An arginine on a β-strand, with a glutamate just around the next turn, marks this site on a DUF4258 domain-containing protein from Propionibacteriaceae. The binder is an antibody Fv. All structures here are models, and every effect on binding is a computed estimate with no experiment behind it.

Target: MKLKLTQAARKHRIGAARIAHVVSTSQPTVGVRPSGEPEYYWIGGDDRGLELEIVGVLVQTDGEPTMLIIHAMPTALRRK

Starting Fv: VH: QVQLQESGPGLVAPSQSLSITCTVSGFLLAKSVINWVRQPPGKGLEWLGMITINGIAAYNSALKSRLSISKDNSKSQVFLKMNSLHTDDTARYYCARSIDEILQYWGQGTTLTVSS VL: DIVLTQSPASLSASVGETVTITCRASGNIKGALAWYQQKQGKSPQLLVYYVDLLEDGVPSRFSGSGSGTQYSLKINSLQPEDFGSYYCQHGYNLPLTFGGGTKLEIK

Here is the predicted structure of the unmutated complex.
């Protein structure tokens, strides 16, 4: 499964390797978008021990599924 | 292999109703969002509406009073109905599967001509 | 409803040139923007989604950019197969809307 990052996911300059670590080592909470499509939420430690919050959607391009990361942020930066 | 195919009546008189069927294969309709888009000859694309995974439809605001979208998951079919046709409804009608509001897979389209 | 205004409506260019097409949204769409190519007599095909992510199989001479209300599609080193119509589309909220299109013709 591929990871791709949107501009919004790149806002806090968290590298794809850190995001992949959280995604591969944490169980997501599954939400539902207004369309009925699943949306995936992770809160977990990256490979440096820093806690991240990550949101993704599954997008299927020809052949291989892609997890599209639409949000990635250190939990320490949450609004106040 | 993902495929969508539209079928419709081709030619319809004004004031009548349109019914177009989108038949899908290579994916589960029950887990997919399907959109309808039309294109008048020589003009741009116009989104008509969509049907969600849960069978709830949303519509283009200007056309909502005339449109109905429904589906039959067991037949892998999505239906577009449009009432009170005008000659302005002459267009090529597409169905398209979206993922996160991105229209990734499109049918070939079917042409509707509304003429007296 | 969010209105997308594309410019130019048409342009002519030669093979090998670089062109840029713009799409302006009437409200902030927060990067929920896709670009489609439509060749004469064919269905639209997705090129770019979420501003700058290329669909698999799309050549790297295509690139997207922008944010907020202003977005662009750039085509470097035009090839003969690039001529046709281009549409932007937002997916920020319902209804989904398309730009008016840009017809790219060979000079």
């Amino acid at each position: 499964m591929k990871l791709k990052l949107t501009q919004a996911a790149r806002k806090h300059r968290i590298g794809a390797a850190r995001i992949a670590h959280v995604v591969s080592t944490s169980q997501p909470t599954v939400g539902v978008r207004p369309s009925g499509e699943p949306e995936y939420y992770w809160i977990g430690g990256d490979d440096r021990g820093l806690e991240l919050e990550i949101v993704g959607v599954l997008v299927q391009t020809d052949g291989e599924p892609t997890m599209l990361i639409i949000h990635a942020m250190p939990t320490a930066l949450r609004r106040k | 292999q993902v495929q969508l195919q539209e079928s419709g009546p081709g030619l319809v008189a004004p004031s009548q109703s349109l019914s177009i069927t989108c038949t899908v294969s290579g994916f589960l309709l029950a887990k997919s969002v399907i959109n309808w888009v039309r294109q008048p000859p020589g003009k741009g694309l116009e989104w008509l509406g969509m049907i969600t995974i849960n069978g709830i439809a949303a519509y283009n605001s200007a056309l909502k009073s005339r449109l109905s979208i429904s589906k039959d998951n067991s037949k892998s079919q999505v239906f577009l109905k449009m009432n009170s046709l005008h000659t302005d409804d002459t267009a090529r009608y597409y169905c398209a599967r979206s993922i996160d509001e991105i229209l990734q897979y499109w049918g070939q389209g079917t042409t509707l001509t509304v003429s007296s | 409803d969010i209105v997308l205004t594309q410019s130019p409506a048409s342009l002519s260019a030669s093979v090998g040139e670089t062109v840029t097409i713009t799409c302006r949204a009437s409200g902030n769409i927060k990067g929920a923007l896709a670009w489609y190519q439509q060749k004469q007599g064919k269905s639209p095909q997705l090129l770019v989604y979420y501003v700058d992510l290329l669909e698999d199989g799309v050549p790297s001479r295509f690139s997207g950019s922008g944010s907020g209300t202003q977005y662009s599609l750039k085509i470097n080193s035009l090839q003969p197969e690039d001529f046709g119509s281009y549409y932007c589309q937002h997916g920020y909220n319902l209804p989904l809307t398309f730009g008016g299109g840009t017809k790219l013709e060979i000079k």

Heavy and light chain residues carry the prefixes H: and L:, target residues carry none, and numbering is sequential along each chain. That arginine, R33, starts out paired with H:D100 of CDR-H3, while CDR-H2 lies against S35, G36 and E37. The light chain covers K2 through R10, along with L68. Each variant is built on the incumbent, the best design so far, and compared with it.

H:V33->L with L:Y49->E ranks far worse. In the incumbent, the CDR-H1 valine rests on E37, and the framework tyrosine hydrogen-bonds to K4 while covering L68. Glutamate might suit the lysine but would be a poor cover for leucine. That remains conjecture, since the variant cannot be placed reliably on the target.

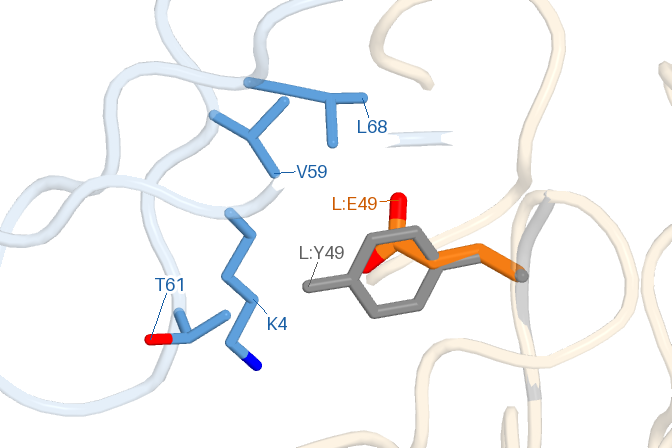
L:Y49->E overlaid on the earlier pose near K4, V59, T61 and L68, with the old side chain gray, the new one orange and target residues blue. Here and below, any dashes link polar atoms that lie close in one sampled model; a bond that most other predictions lack is treated as absent in the text.

H:I99->V with L:G31->E is predicted to boost binding. The smaller CDR-H3 side chain keeps V59 and gives up Q60. In CDR-L1, where glycine made no lasting contact, glutamate lies against Q7 and hydrogen-bonds to it, and L:D52 also closes on Q7. Better engagement of this helical glutamine is a plausible cause, though the mutations are not tested separately. Both are carried forward.

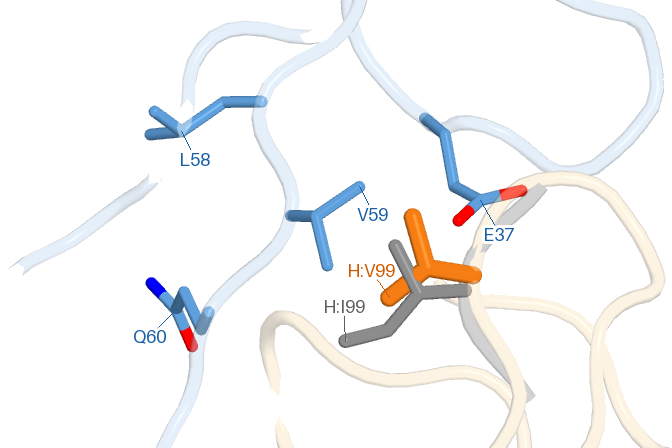
H:I99->V with E37, L58, V59 and Q60.

The next variant, H:S98->T with H:D100->H, is predicted to bind more tightly. Position 98 only grazes E37 either way. Histidine trades the aspartate's salt bridge to R33 for a hydrogen bond, keeps the main-chain bond to E37, packs against R33, E37 and V57, and bonds to the L58 backbone. Meanwhile H:E101 takes over the salt bridge. A polar ring probably suits this partly charged, partly greasy spot, and removes one acid from beside E37. Both mutations join the incumbent.

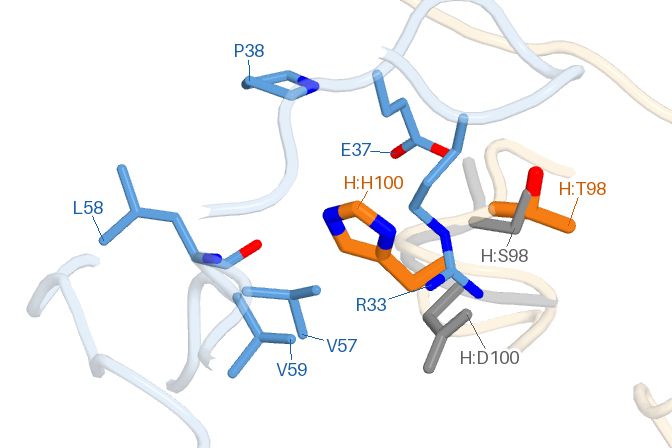
H:D100->H and H:S98->T among R33, E37, V57, L58 and V59.

H:T52->S with L:L54->V is predicted to be neutral. Serine sits on S35 as threonine did, so the methyl seems dispensable. The main-chain bond from L:54 to K4 fades and L:V51 and L:D52 come off Q7, at no evident net cost. The incumbent stays.

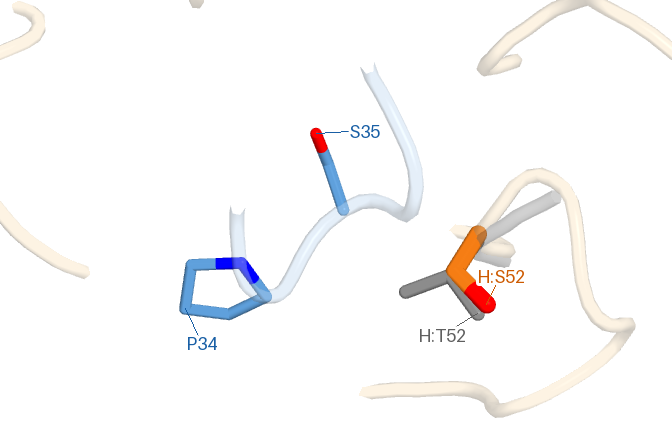
H:T52->S beside P34 and S35.

Combining H:V99->E and L:L53->S is predicted to diminish binding sharply. Glutamate keeps the V59 contact and adds hydrogen bonds at Q60 and T61, but brings its charge close to D62. Serine loses the leucine's packing on L5 and T6, and the L:D56 salt bridge to K4 breaks. Repulsion, lost packing or both may outweigh the new bonds.

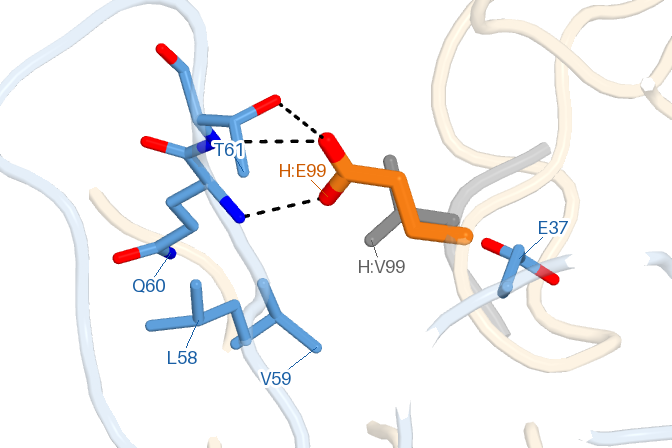
H:V99->E near E37, V59, Q60 and T61.

L:Y50->G together with L:L53->G ranks far below the incumbent. These CDR-L2 side chains covered L5, T6 and L68, and the glycines leave almost nothing in their place. The hydrogen bonds from L:E31 to Q7 and L:Y49 to K4 go too, suggesting that this packing supports the polar contacts around it. New heavy chain contacts do not compensate.

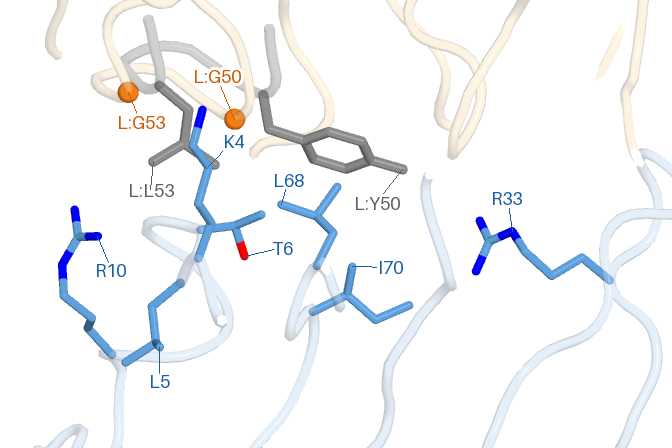
L:Y50->G and L:L53->G opposite K4, L5, T6, L68 and I70.

H:T98->I with L:L53->K is predicted to be very damaging. The threonine hardly met E37, whereas the leucine packed on L5 and T6. A lysine there would lie near K4 and R10, which could be unfavorable, but no trustworthy pose emerges to check this.

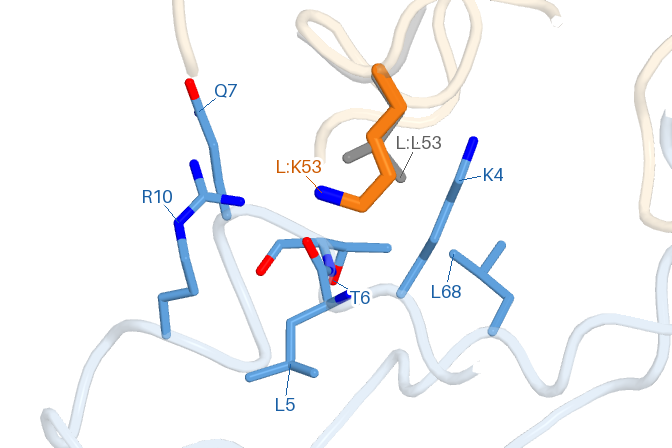
L:L53->K overlaid on the earlier pose near K4, L5, T6 and R10.

For L:V51->T with L:L53->Y, the ranking is again far worse. A hydroxyl replaces a methyl on the valine touching Q7, and a bulky ring replaces the leucine on L5 and T6. The modeled complex is too uncertain to show which matters.

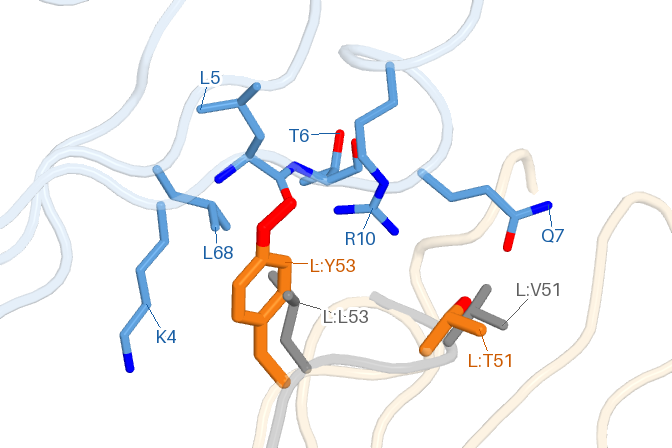
L:L53->Y and L:V51->T near L5, T6, Q7 and R10.

H:I53->L with L:Y49->S is predicted to bind much more weakly. The CDR-H2 leucine still covers G36 and E37, but the backbone-to-backbone bond with S35 is gone. Serine, presumably too short, reaches neither K4 nor L68. Both chains lose contacts, so either mutation could be responsible.

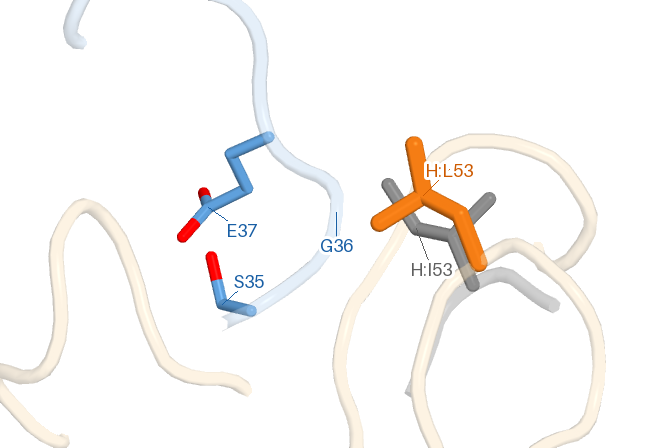
H:I53->L against S35, G36 and E37.

Exchanging the acids, H:E101->D and L:D52->E, is predicted to be deleterious. Their salt bridges to R33 and R10 survive, H:101 no longer crowds E37, and L:E52 adds a bond to the Q7 backbone. However, L:L54 loses its bond to K4 and L:D56 its bridge to K2. The longer acid may nudge CDR-L2, but similar losses are tolerated elsewhere, so the contacts explain this poorly.

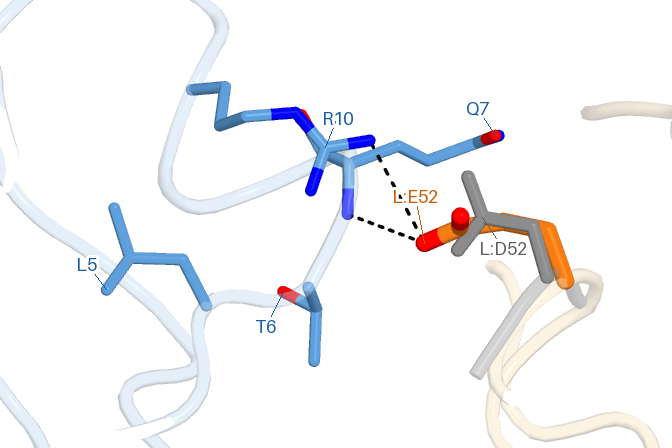
L:D52->E with L5, T6, Q7 and R10.

L:Y49->L with L:Y50->W is predicted to diminish binding greatly. Tryptophan keeps T6 and L68 and extends to I70, but leucine cannot hydrogen-bond to K4 and only brushes L68. Nearby contacts with K4 and Q7 also slip. The larger ring apparently cannot make up for the missing L:Y49, and may itself disturb the loop.

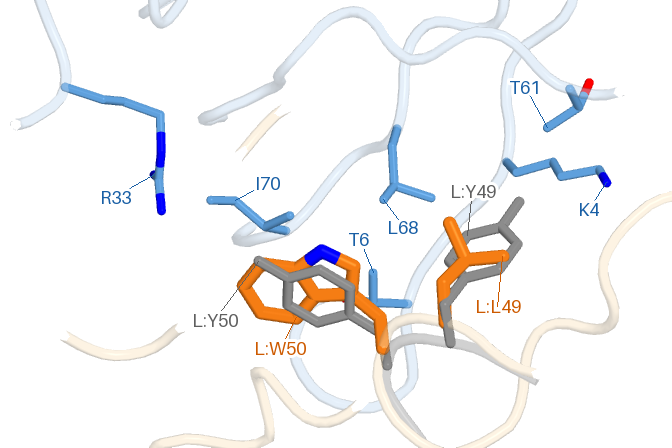
L:Y50->W and L:Y49->L with K4, T6, L68 and I70.

The pair H:R97->N and L:Y49->Q also ranks far worse. The arginine had only a marginal contact with Q60, and asparagine has none. Glutamine, though polar, misses K4 and scarcely reaches L68, while L:E31, L:V51 and L:D52 lose contacts with Q7. Tyrosine's combination of a flat ring and a distant hydroxyl seems hard to replace.

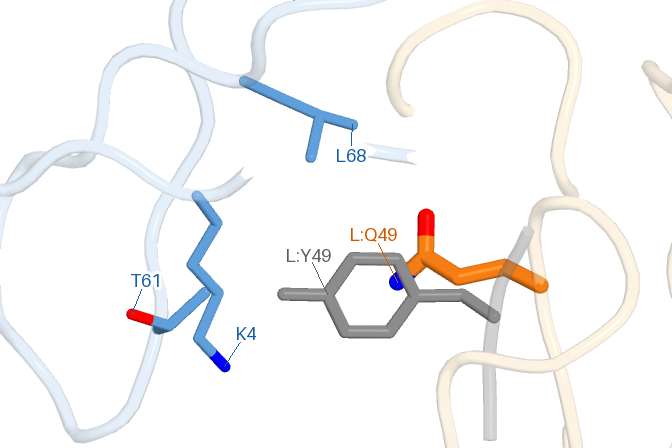
L:Y49->Q near K4, T61 and L68.

L:L53->T with L:E55->R is predicted to bind more weakly. Arginine forms a salt bridge with D62, where glutamate merely skimmed T61. Threonine, however, packs on K4 instead of L5 and T6, and both the L:Y49 bond to K4 and the packing of L:V51 and L:D52 on Q7 disappear. The new ion pair seems insufficient to offset this.

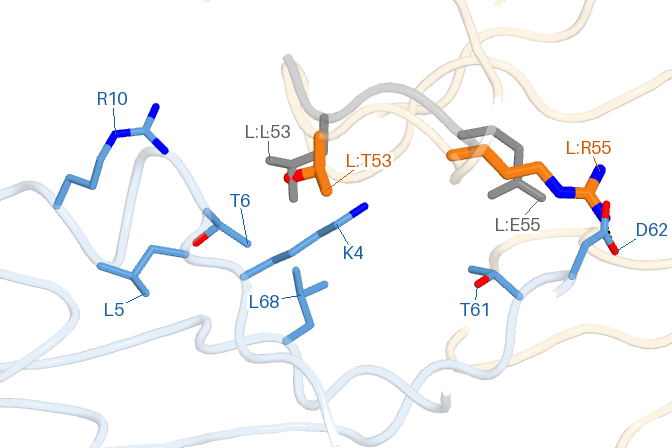
L:L53->T and L:E55->R with K4, L5, T6, T61 and D62.

H:A58->Y with L:A32->R is predicted to be advantageous. Neither alanine held the target, nor does the new tyrosine, and the arginine sits near the like-charged R33. The only gain is L:Y50 reaching I70. The direct contacts do not account for the result, which may reflect a change in loop support. Both mutations are kept.

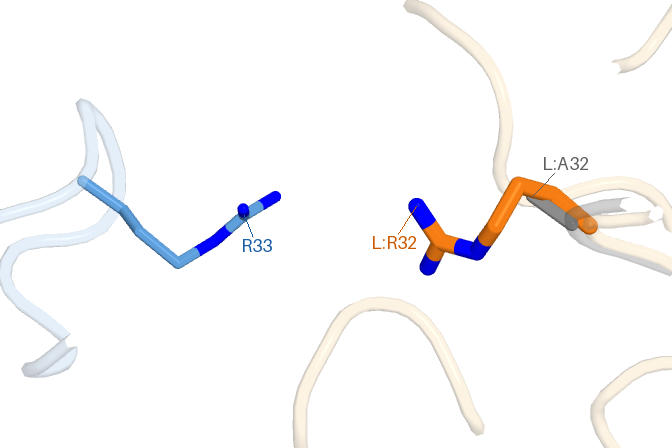
L:A32->R near R33.

L:R32->T with L:L53->F ranks much worse. Threonine removes the charge near R33 and contacts nothing. Phenylalanine spreads over K4, L5, T6 and L68, where leucine now touched only T6, but L:Y49 leaves L68, L:D52 leaves Q7 and L:D56 loses K2. The ring may displace its neighbors, although the loss of L:R32 could also contribute.

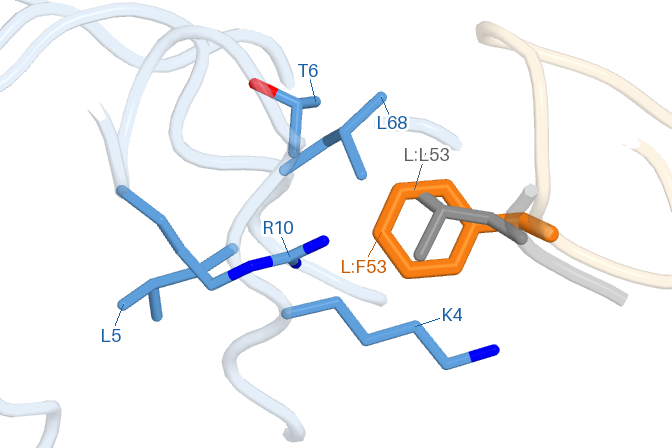
L:L53->F with K4, L5, T6 and L68.

H:Y105->A with L:D56->I is predicted to be tolerated, with no clear gain. The tyrosine's hydrogen bond to D62 and the aspartate's salt bridges to K2 and K4 vanish, while H:H100 regains its bond to the L58 backbone. The lost pairings may be worth little because water competes for them. The incumbent is retained.

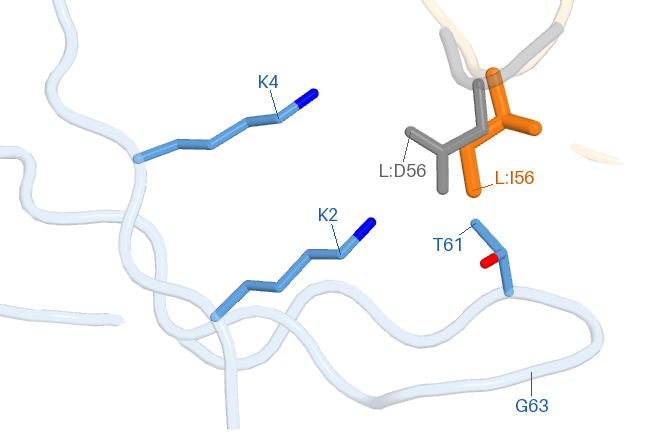
L:D56->I near K2, K4, T61 and G63.

The best design therefore carries H:A58->Y, H:S98->T, H:I99->V, H:D100->H, L:G31->E and L:A32->R. It ranks far better than the start, and its interface is modeled with confidence.

Final Fv: VH: QVQLQESGPGLVAPSQSLSITCTVSGFLLAKSVINWVRQPPGKGLEWLGMITINGIAYYNSALKSRLSISKDNSKSQVFLKMNSLHTDDTARYYCARTVHEILQYWGQGTTLTVSS VL: DIVLTQSPASLSASVGETVTITCRASGNIKERLAWYQQKQGKSPQLLVYYVDLLEDGVPSRFSGSGSGTQYSLKINSLQPEDFGSYYCQHGYNLPLTFGGGTKLEIK

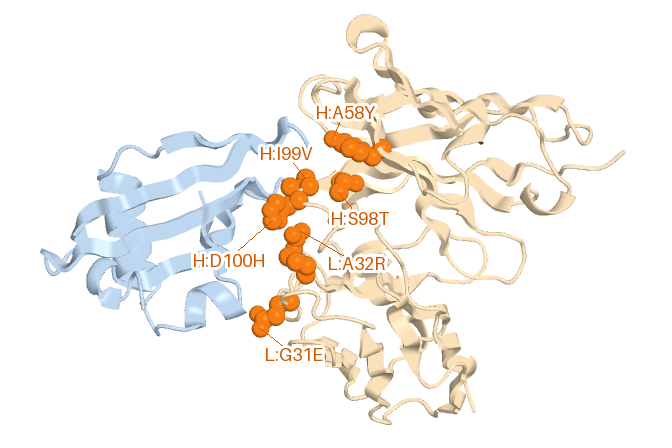
The whole final complex, with the target pale blue, the binder pale orange and side chains that differ from the start as orange spheres.

For this target, the predictions favor hydrophobic cover over T6, L68 and I70, ringed by polar contacts. That means tyrosine at L:49 to span K4 and L68, tyrosine at L:50, and leucine at L:53. Every variant replacing one of these ranks worse, although each carries a second mutation. On the helix, the models favor glutamate at L:31 for Q7 and aspartate at L:52 for R10. From the heavy chain, they favor histidine at H:100 against R33 and V57, glutamate at H:101 to pair with R33, a compact nonpolar residue at H:99 on V59, and isoleucine at H:53 with its backbone bonded to S35.

H:52, H:105, L:54 and L:56 look more permissive. The changes to avoid are those that shrink or enlarge the light chain's packing core, bring an acid near D62, or gain a salt bridge at the expense of that core.